# Substitutions in an antibody Fv modelled against OsmC

A tyrosine is the lone aromatic residue in a largely helical patch of OsmC, an osmotically inducible protein from the Bacteroidota/Chlorobiota group. Hydrophobic side chains, lysines and aspartates surround it.

Target sequence: MGNGEAFSPTDLFATSLGICGITTIAIKMKDMDINFDNTAVRVEKHMTTDLPRKVAKVIVEYTFAQRINELYRDTIRKIAESCPVALSISPEVEKVYIYNFPDQLPLRFDFEIISPLSASTFI

Starting Fv: VH: QVQLVQSGAEVKKPGSSVKVSCKASGGTSDKYQISWVRQAPGQGLEWMGGINHGVDKANYAQKFQGRVTITADESTSTAYMELSSLRSEDTAVYYCARQDLILGPDGSLRPGGSVIWGQGTTVTVSS VL: QSALTQPASVSASPGQSITISCTGTSSDIGGYDRVSWYQQHPGKAPKLLIFDVNQRPSGVSHRFSGSKSGNTASLTISGLQAEDEADYYCASYLGRGRWVFGTGTKVTVL

Predicted structure:
Amino acid sequence: MGNGEAFSPTDLFATSLGICGITTIAIKMKDMDINFDNTAVRVEKHMTTDLPRKVAKVIVEYTFAQRINELYRDTIRKIAESCPVALSISPEVEKVYIYNFPDQLPLRFDFEIISPLSASTFI
Amino acid sequence: QVQLVQSGAEVKKPGSSVKVSCKASGGTSDKYQISWVRQAPGQGLEWMGGINHGVDKANYAQKFQGRVTITADESTSTAYMELSSLRSEDTAVYYCARQDLILGPDGSLRPGGSVIWGQGTTVTVSS
Amino acid sequence: QSALTQPASVSASPGQSITISCTGTSSDIGGYDRVSWYQQHPGKAPKLLIFDVNQRPSGVSHRFSGSKSGNTASLTISGLQAEDEADYYCASYLGRGRWVFGTGTKVTVL
């Protein structure tokens, strides 16, 4: 068997929670012209320390690829946490959600306003 | 009570551009969509495009793609519609309309049942 | 992207019911459950009567109801009153945030 980091059934279980949330956001907000493409999804699976061995906690972290206006952030959280997988798994599994909304994503700040001729020089 | 106040009537030459403003005053809803709808004399309503509050990207009817630009300035609560390369058939009343965004029964976020219209802006295109 | 087809006019006496049809394609009415109906009196901006096929906004009379079958949506006005004399427009979602209006129907109360 290699030394591989095999993707276990409980890894699939935890990943399903993460993917369900972002997929449901995209579906439920399809009319909003907000681009959810390239959202990074990190999932952390924590097993019980005592018997029986099972999933105790799943941490789902979303990092959005573009700025999302504050107006929509609570709606995004509600949709993700009420996705079909979130509603279907045992309540004994603790679900922890982390949302990283970028504040300002063009690395180009308004400093270019000072020089419309494009001051691309790094000093 | 939210009101939408549009800029005044305009008379334009063919080939020029017009920019109509739509300023919101009052109200408390933070999630809404602004649509632009025109009506030529004696004709029906025609959807031109729209923009969601707090979102930079606008959507346009295919007929107007490339001639219409819809923008919003959140600092002044004002939306704008600019129509370029004007023709006589662009003579119409131009309306803005604000529609709340709600969670529908299926949980999707979409336009709901609260709509407020501007008074309309008459644009006349003649030589 | 052609306008949705509506009858040019419909008339009836007070107290009667009328139904206005709005016919599109599988790309609009038939493809989505997102149809709106607007009432417009002369010289006035339109007023929303129905959204999402059959949902009535707060403050709109129960006399207005909406339905859809296949590529055709319908607005029914029951108990017709003189104030219902107006132009009526349907609108349908086309996907990707776009909409299209119908051709409009003038309702006359006899």
């Amino acid at each position: 068997m290699g030394n591989g980091e095999a993707f276990s059934p409980t890894d699939l279980f935890a990943t399903s929670l993460g993917i369900c949330g972002i997929t449901t956001i995209a579906i439920k907000m399809k009319d909003m012209d907000i681009n959810f493409d390239n959202t990074a999804v990190r999932v952390e699976k924590h097993m019980t320390t005592d018997l029986p061995r099972k999933v105790a906690k799943v941490i789902v972290e979303y990092t959005f690829a573009q700025r999302i206006n504050e107006l929509y952030r609570d709606t995004i959280r509600k949709i993700a946490e009420s996705c079909p997988v979130a509603l279907s798994i045992s309540p004994e599994v603790e679900k922890v959600y982390i949302y990283n909304f970028p504040d300002q994503l063009p690395l180009r700040f308004d400093f270019e306003i000072i020089s419309p001729l494009s001051a691309s020089t790094f000093i | 009570q939210v009101q939408l106040v549009q800029s005044g009537a305009e008379v334009k030459k063919p080939g020029s551009s017009v920019k109509v403003s739509c300023k919101a005053s009052g109200g408390t809803s933070d999630k809404y969509q602004i649509s632009w709808v025109r009506q030529a004399p004696g004709q029906g309503l025609e959807w031109m495009g729209g923009i969601n509050h707090g979102v930079d990207k606008a959507n346009y009817a295919q007929k107007f793609q490339g001639r219409v630009t819809i923008t919003a300035d959140e600092s002044t609560s004002t939306a704008y519609m600019e129509l370029s390369s004007l023709r006589s058939e662009d003579t119409a009343v131009y309306y803005c309309a604000r529609q709340d965004l709600i969670l529908g029964p299926d949980g999707s976020l979409r336009p709901g049942g609260s709509v407020i219209w501007g008074q309309g802006t008459t644009v006349t295109v003649s030589s | 992207q052609s306008a949705l087809t509506q009858p040019a006019s419909v008339s009836a006496s007070p107290g009667q019911s009328i139904t206005i049809s709005c016919t599109g394609t599988s790309s609009d009415i038939g493809g989505y459950d997102r149809v709106s109906w607007y009432q417009q009196h002369p010289g006035k901006a339109p007023k929303l009567l129905i959204f999402d096929v059959n949902q009535r906004p707060s403050g709109v009379s129960h006399r207005f109801s909406g339905s859809k079958s296949g590529n055709t949506a319908s607005l029914t006005i029951s108990g017709l009153q003189a104030e219902d004399e107006a132009d009526y427009y349907c609108a349908s979602y086309l996907g990707r945030g776009r909409w299209v209006f119908g051709t409009g129907t003038k309702v006359t109360v006899l």

All structures were computed, so every effect on binding is a prediction rather than a measurement. Numbering runs sequentially along each chain, and binder residues are marked VH or VL.

At the start, CDR-H1 and CDR-H2 lay against target L71 and Y72, with CDR-H2 also reaching D33. CDR-H3 covered target K28 and M32, while VL met target D31.

## Design 1: VL G95P and R96Y

Neither original CDR-L3 residue touched the target consistently. Relative to the start, the pair weakened the predicted association and was dropped.

VL P95 and Y96 both rested against target K30, and Y96 made a backbone hydrogen bond to target D31, but VL Y93 lost its bond to D31. Proline may have constrained the loop awkwardly, though neither substitution was tested alone.

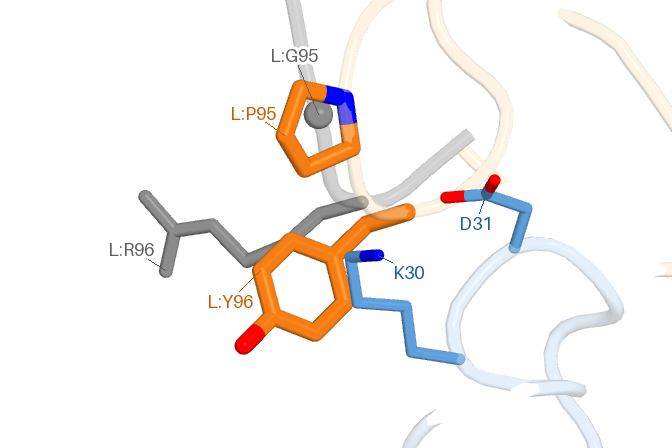
VL G95P and R96Y near target K30 and D31, with the old binder laid onto the new pose, old side chains gray, new ones orange and target residues blue. In every panel, a dashed line is a polar contact in that particular model; the text goes by what most predictions agree on, which may be fewer bonds.

## Design 2: VH G107Y, VH S108R and VL R96Y

In CDR-H3, VH G107 grazed target K28 and I79, and VH S108 lay against K28. VL R96 had no stable partner. Modelled binding rose, and this design became the running best.

VH Y107 reached target S82. VH R108 hydrogen-bonded to the target I27 backbone and leaned on K28, despite the positive charges of K28 and K30. VL Y96 repeated its contacts from design 1. VH K57 gained a salt bridge to target D33, while VH N52 lost its hydrogen bonds. Broader coverage of the helices plausibly helped, but the credit belongs to the group.

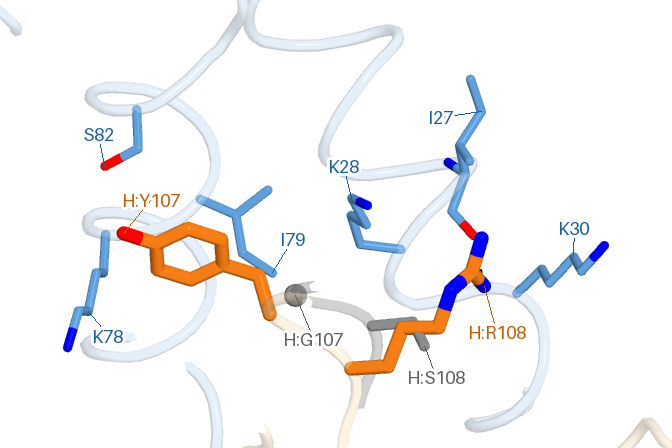
VH G107Y and S108R with target I27, K28, K30, K78, I79 and S82.

## Design 3: VH N52L

VH N52, in CDR-H2, sat against target M32. Predicted binding by the leucine variant trailed far behind that of the running best.

No reliable pose emerged to explain this. Leucine might seem a natural partner for methionine, but the nearby target backbone and D33 may suit a compact polar residue better.

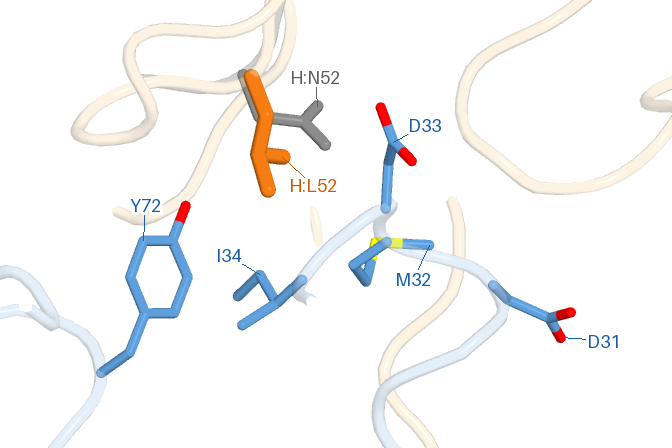
VH N52L with target D31, M32, D33, I34 and Y72.

## Design 4: VL R34L

VL R34, in CDR-L1, had begun in a salt bridge with target D31 but now only brushed it. The substitution seemed to hurt predicted binding and was discarded.

Leucine found no lasting contact, and the bridge between VH K57 and target D33 disappeared, although hydrogen bonds to the target backbone returned elsewhere. A positive charge near these aspartates may help even without close contact.

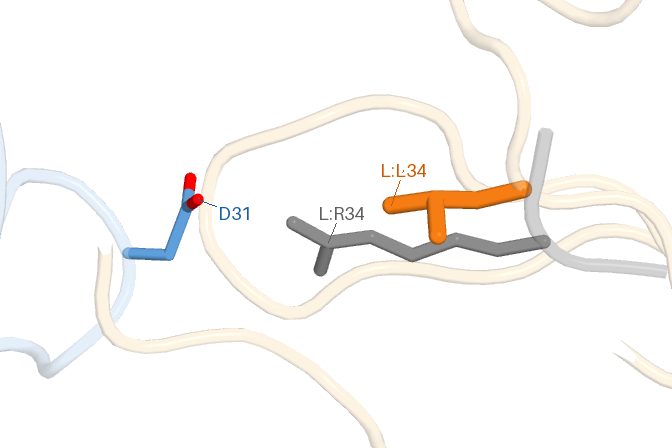
VL R34L with target D31.

## Design 5: VH D30E and K31P

In CDR-H1, VH D30 skimmed target L71, and VH K31 lay on target Y72. The two substitutions together favored modelled binding and were carried forward.

VH E30 remained marginal, whereas P31 contacted both L71 and Y72. VH Y107 also settled against target K28. Proline's nonpolar ring may suit this hydrophobic patch and steady the loop, though its effect was not isolated.

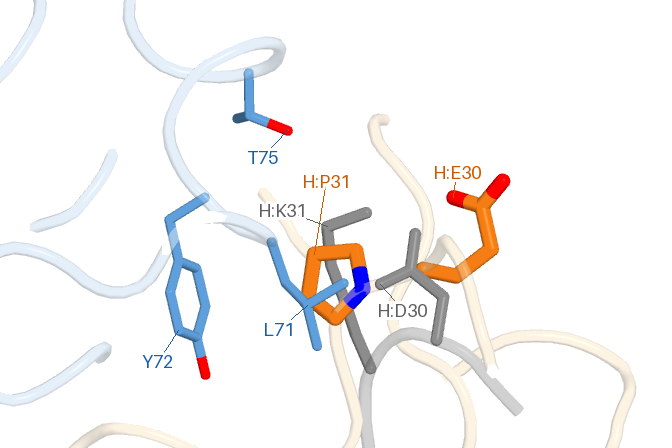
VH D30E and K31P with target L71, Y72 and T75.

## Design 6: VH S29D, H53F and Y107G

VH S29 scarcely reached target L71. VH H53 pressed on L71 and made a backbone hydrogen bond to target Y72. VH Y107 spanned target K28, I79 and S82, hydrogen-bonding to the last. The combination was predicted to be unfavorable and was not kept.

VH D29 had no steady partner, F53 retained only the backbone bond, and G107 merely grazed K28. Lost packing in either CDR-H2 or CDR-H3 could account for the decline.

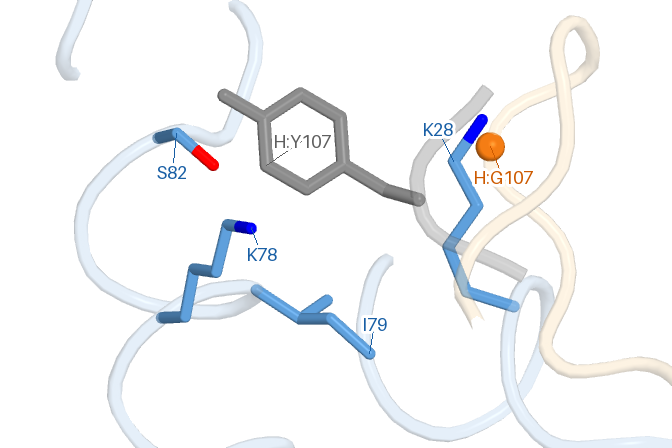
VH Y107G with target K28, K78, I79 and S82.

## Design 7: VH H53W

VH H53, in CDR-H2, still contacted target L71 and bonded through its backbone to target Y72. Tryptophan strengthened the predicted association, giving a new running best.

The contacts stayed the same, so they do not explain the gain. The larger indole may cover L71 more fully. Aromatic character alone may be insufficient, since phenylalanine had lost that contact in design 6, albeit alongside other substitutions.

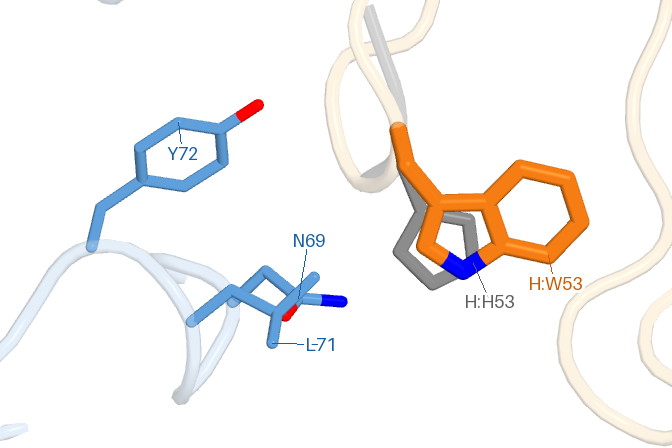
VH H53W with target N69, L71 and Y72.

## Design 8: VL G97K

VL G97, in CDR-L3, lightly touched target D31. With lysine there, modelled binding dropped sharply, and glycine was retained.

Lysine formed a salt bridge with target D33, but VH N52 came off target M32 and VH Y107 came off target I79. Making room for the long side chain probably shifted the Fv, costing more than the charge pair supplied.

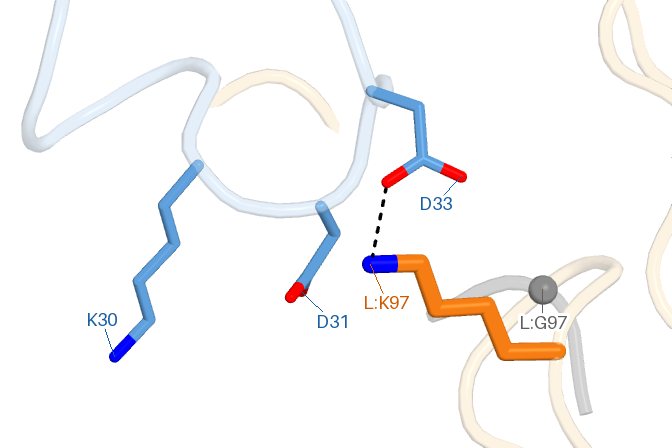
VL G97K with target K30, D31 and D33, the old binder laid onto the new pose.

## Design 9: VH Y32S

VH Y32, in CDR-H1, rested on target L71. The serine variant fell well short of the running best in predicted binding.

Serine only brushed target Y72, and VH Y107 lost its packing against target K28 and I79. New hydrogen bonds from VL to target D31 did not compensate. The tyrosine ring probably both covered L71 and helped position CDR-H3.

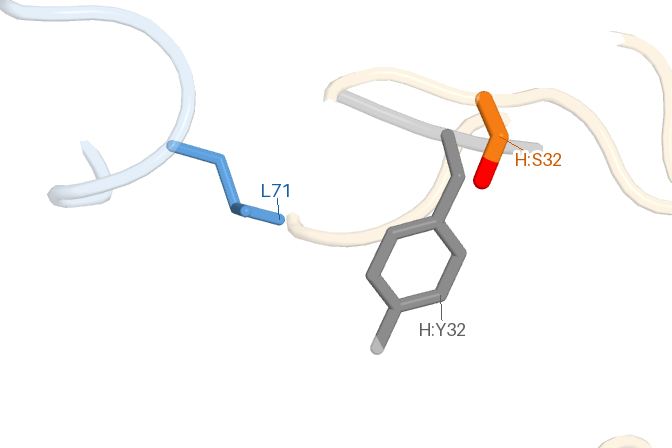
VH Y32S with target L71.

## Design 10: VH Y107G, VH R108T and VL Y96R

VH Y107 covered target K28, I79 and S82, and VH R108 engaged K28 and the target I27 backbone. VL Y96 lay against target D31. These substitutions seemed to hurt badly in the model and were rejected.

VH G107 and T108 hardly reached K28, and VH L103 left target K78. VL R96 and R34 formed salt bridges with target D33 and D31, respectively. As in design 8, added charge pairs apparently could not replace packing, though the three substitutions' effects cannot be separated.

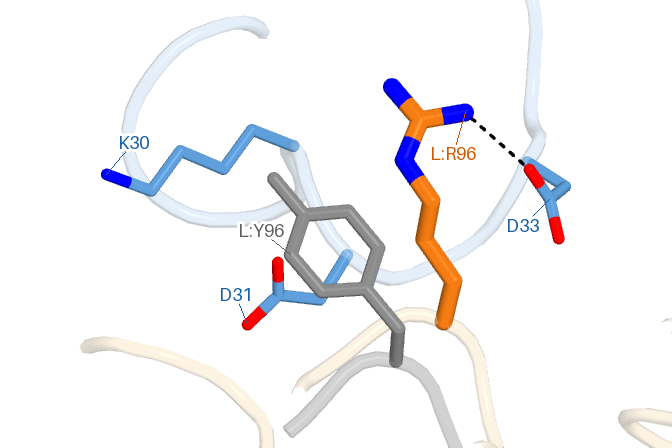
VL Y96R with target K30, D31 and D33.

## Design 11: VH L101F and D106M

Within CDR-H3, VH L101 contacted target M32, and the VH D106 backbone hydrogen-bonded to target K28. The pair strongly disfavored predicted binding and was set aside.

VH M106 preserved the bond, but F101 made only slight contact with M32. VH Y107 withdrew from target K28 and I79, and VH L109 from target Y72. Either substitution may have reshaped the loop.

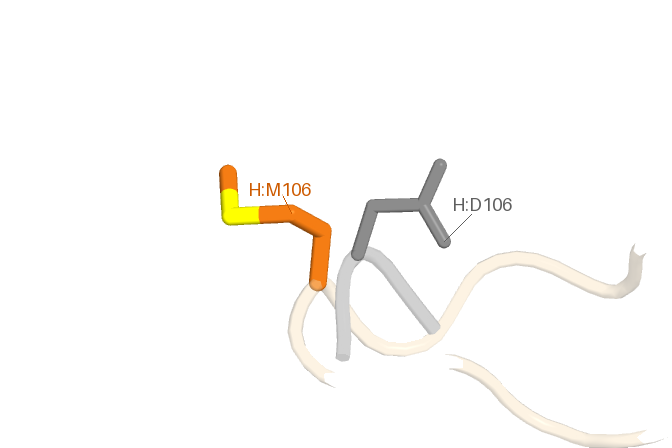
VH D106M, with no target residue close enough to be drawn.

## Design 12: VH G54L and VL Y96H

VH G54, in CDR-H2, skimmed target N69 and Y72, while VL Y96 rested on target D31. Together these substitutions were predicted to be highly unfavorable, leaving the running best unchanged.

The variant had no dependable pose. Position 54 of VH may lack room for a side chain, but replacing the VL tyrosine could also have contributed.

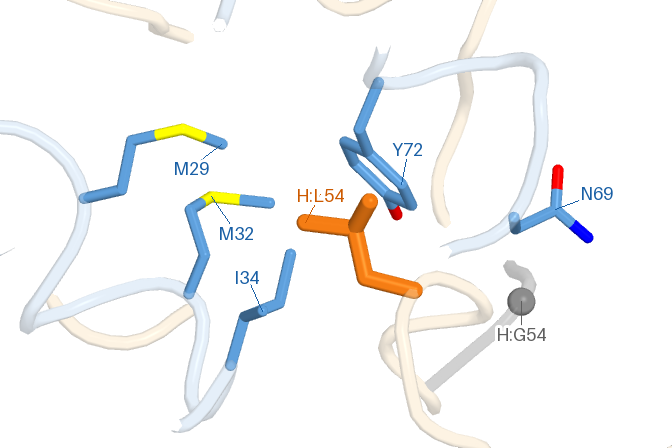
VH G54L with target M29, M32, I34, N69 and Y72, the variant laid onto the earlier design's pose.

## Design 13: VH P31V, G54N and D106E

VH P31 lay on target Y72, VH G54 grazed target N69 and Y72, and the VH D106 backbone bonded to target K28. The trio greatly weakened the modelled association and was discarded.

Again the pose was uncertain. Both designs replacing VH G54 fared poorly, consistent with a need for glycine's size or flexibility, but neither isolated that substitution.

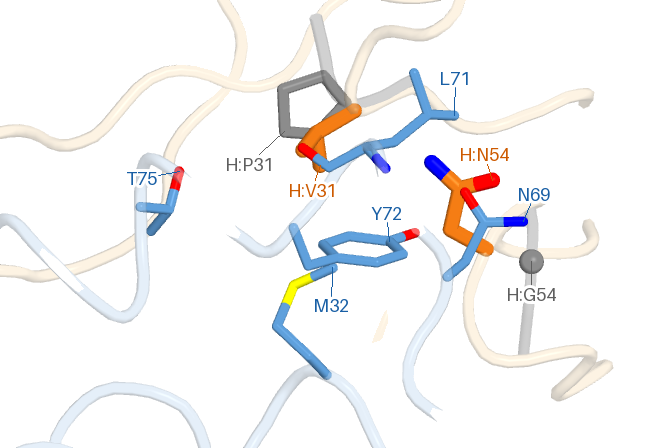
VH P31V and G54N with target M32, N69, L71, Y72 and T75, the variant laid onto the earlier design's pose.

## Design 14: VH Y32V and N59D

VH Y32 contacted target L71, and VH N59, in CDR-H2, just reached target D33. Predicted binding fell, and the pair was not kept.

VH V32 only brushed target Y72, and D59 had no stable contact. VH L101 left target M32, and VH Y107 left target I79. Like serine, valine was probably too small to replace the ring, while the new aspartate may have been repelled by D33.

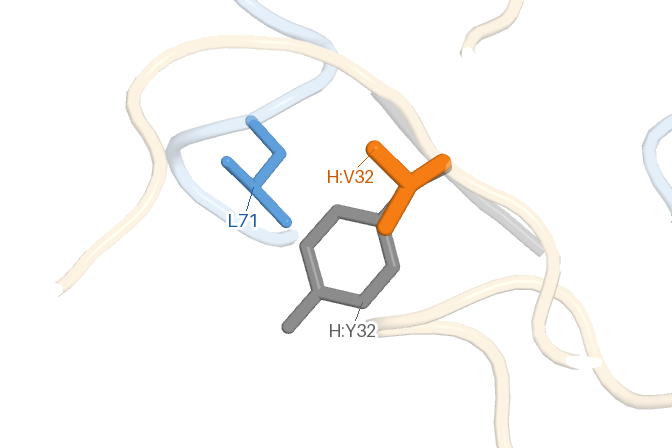
VH Y32V with target L71.

## The best design and what OsmC favors

Design 7 was the best overall, with a confidently modelled interface and far better predicted binding than the start. It carried VH D30E, K31P, H53W, G107Y and S108R, plus VL R96Y.

Final Fv: VH: QVQLVQSGAEVKKPGSSVKVSCKASGGTSEPYQISWVRQAPGQGLEWMGGINWGVDKANYAQKFQGRVTITADESTSTAYMELSSLRSEDTAVYYCARQDLILGPDYRLRPGGSVIWGQGTTVTVSS VL: QSALTQPASVSASPGQSITISCTGTSSDIGGYDRVSWYQQHPGKAPKLLIFDVNQRPSGVSHRFSGSKSGNTASLTISGLQAEDEADYYCASYLGYGRWVFGTGTKVTVL

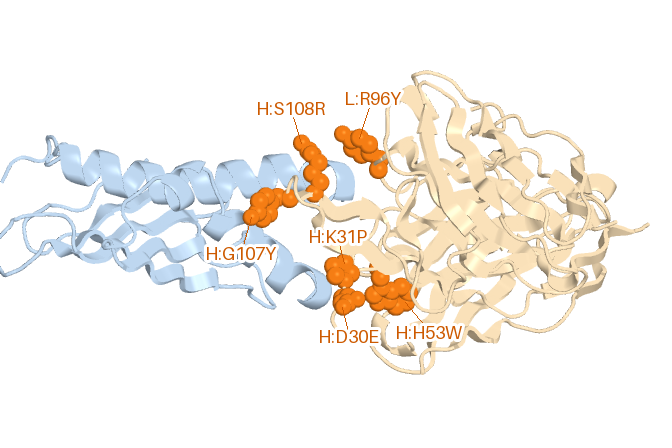
The final complex, with the target pale blue, the binder pale orange and side chains differing from the start as orange spheres.

The predictions favored rings against target L71 and Y72. Tyrosine at VH 32 and tryptophan at VH 53 had the clearest support, with proline at VH 31 kept as part of a pair. Around target M32, the favored design held compact, polar VH N52 and aliphatic VH L101 and L109. Large side chains at VH 107 and 108 covered the helices from target I27 and K28 to I79 and S82.

Near target D31 and D33, the models favored retaining positive VL R34, accompanied by VH K57 and aromatic VL Y96. They argued against leucine at VH 52, small residues at VH 32, lysine at VL 97 and, less certainly, replacing VH G54. Above all, they disfavored gaining salt bridges at the expense of packing.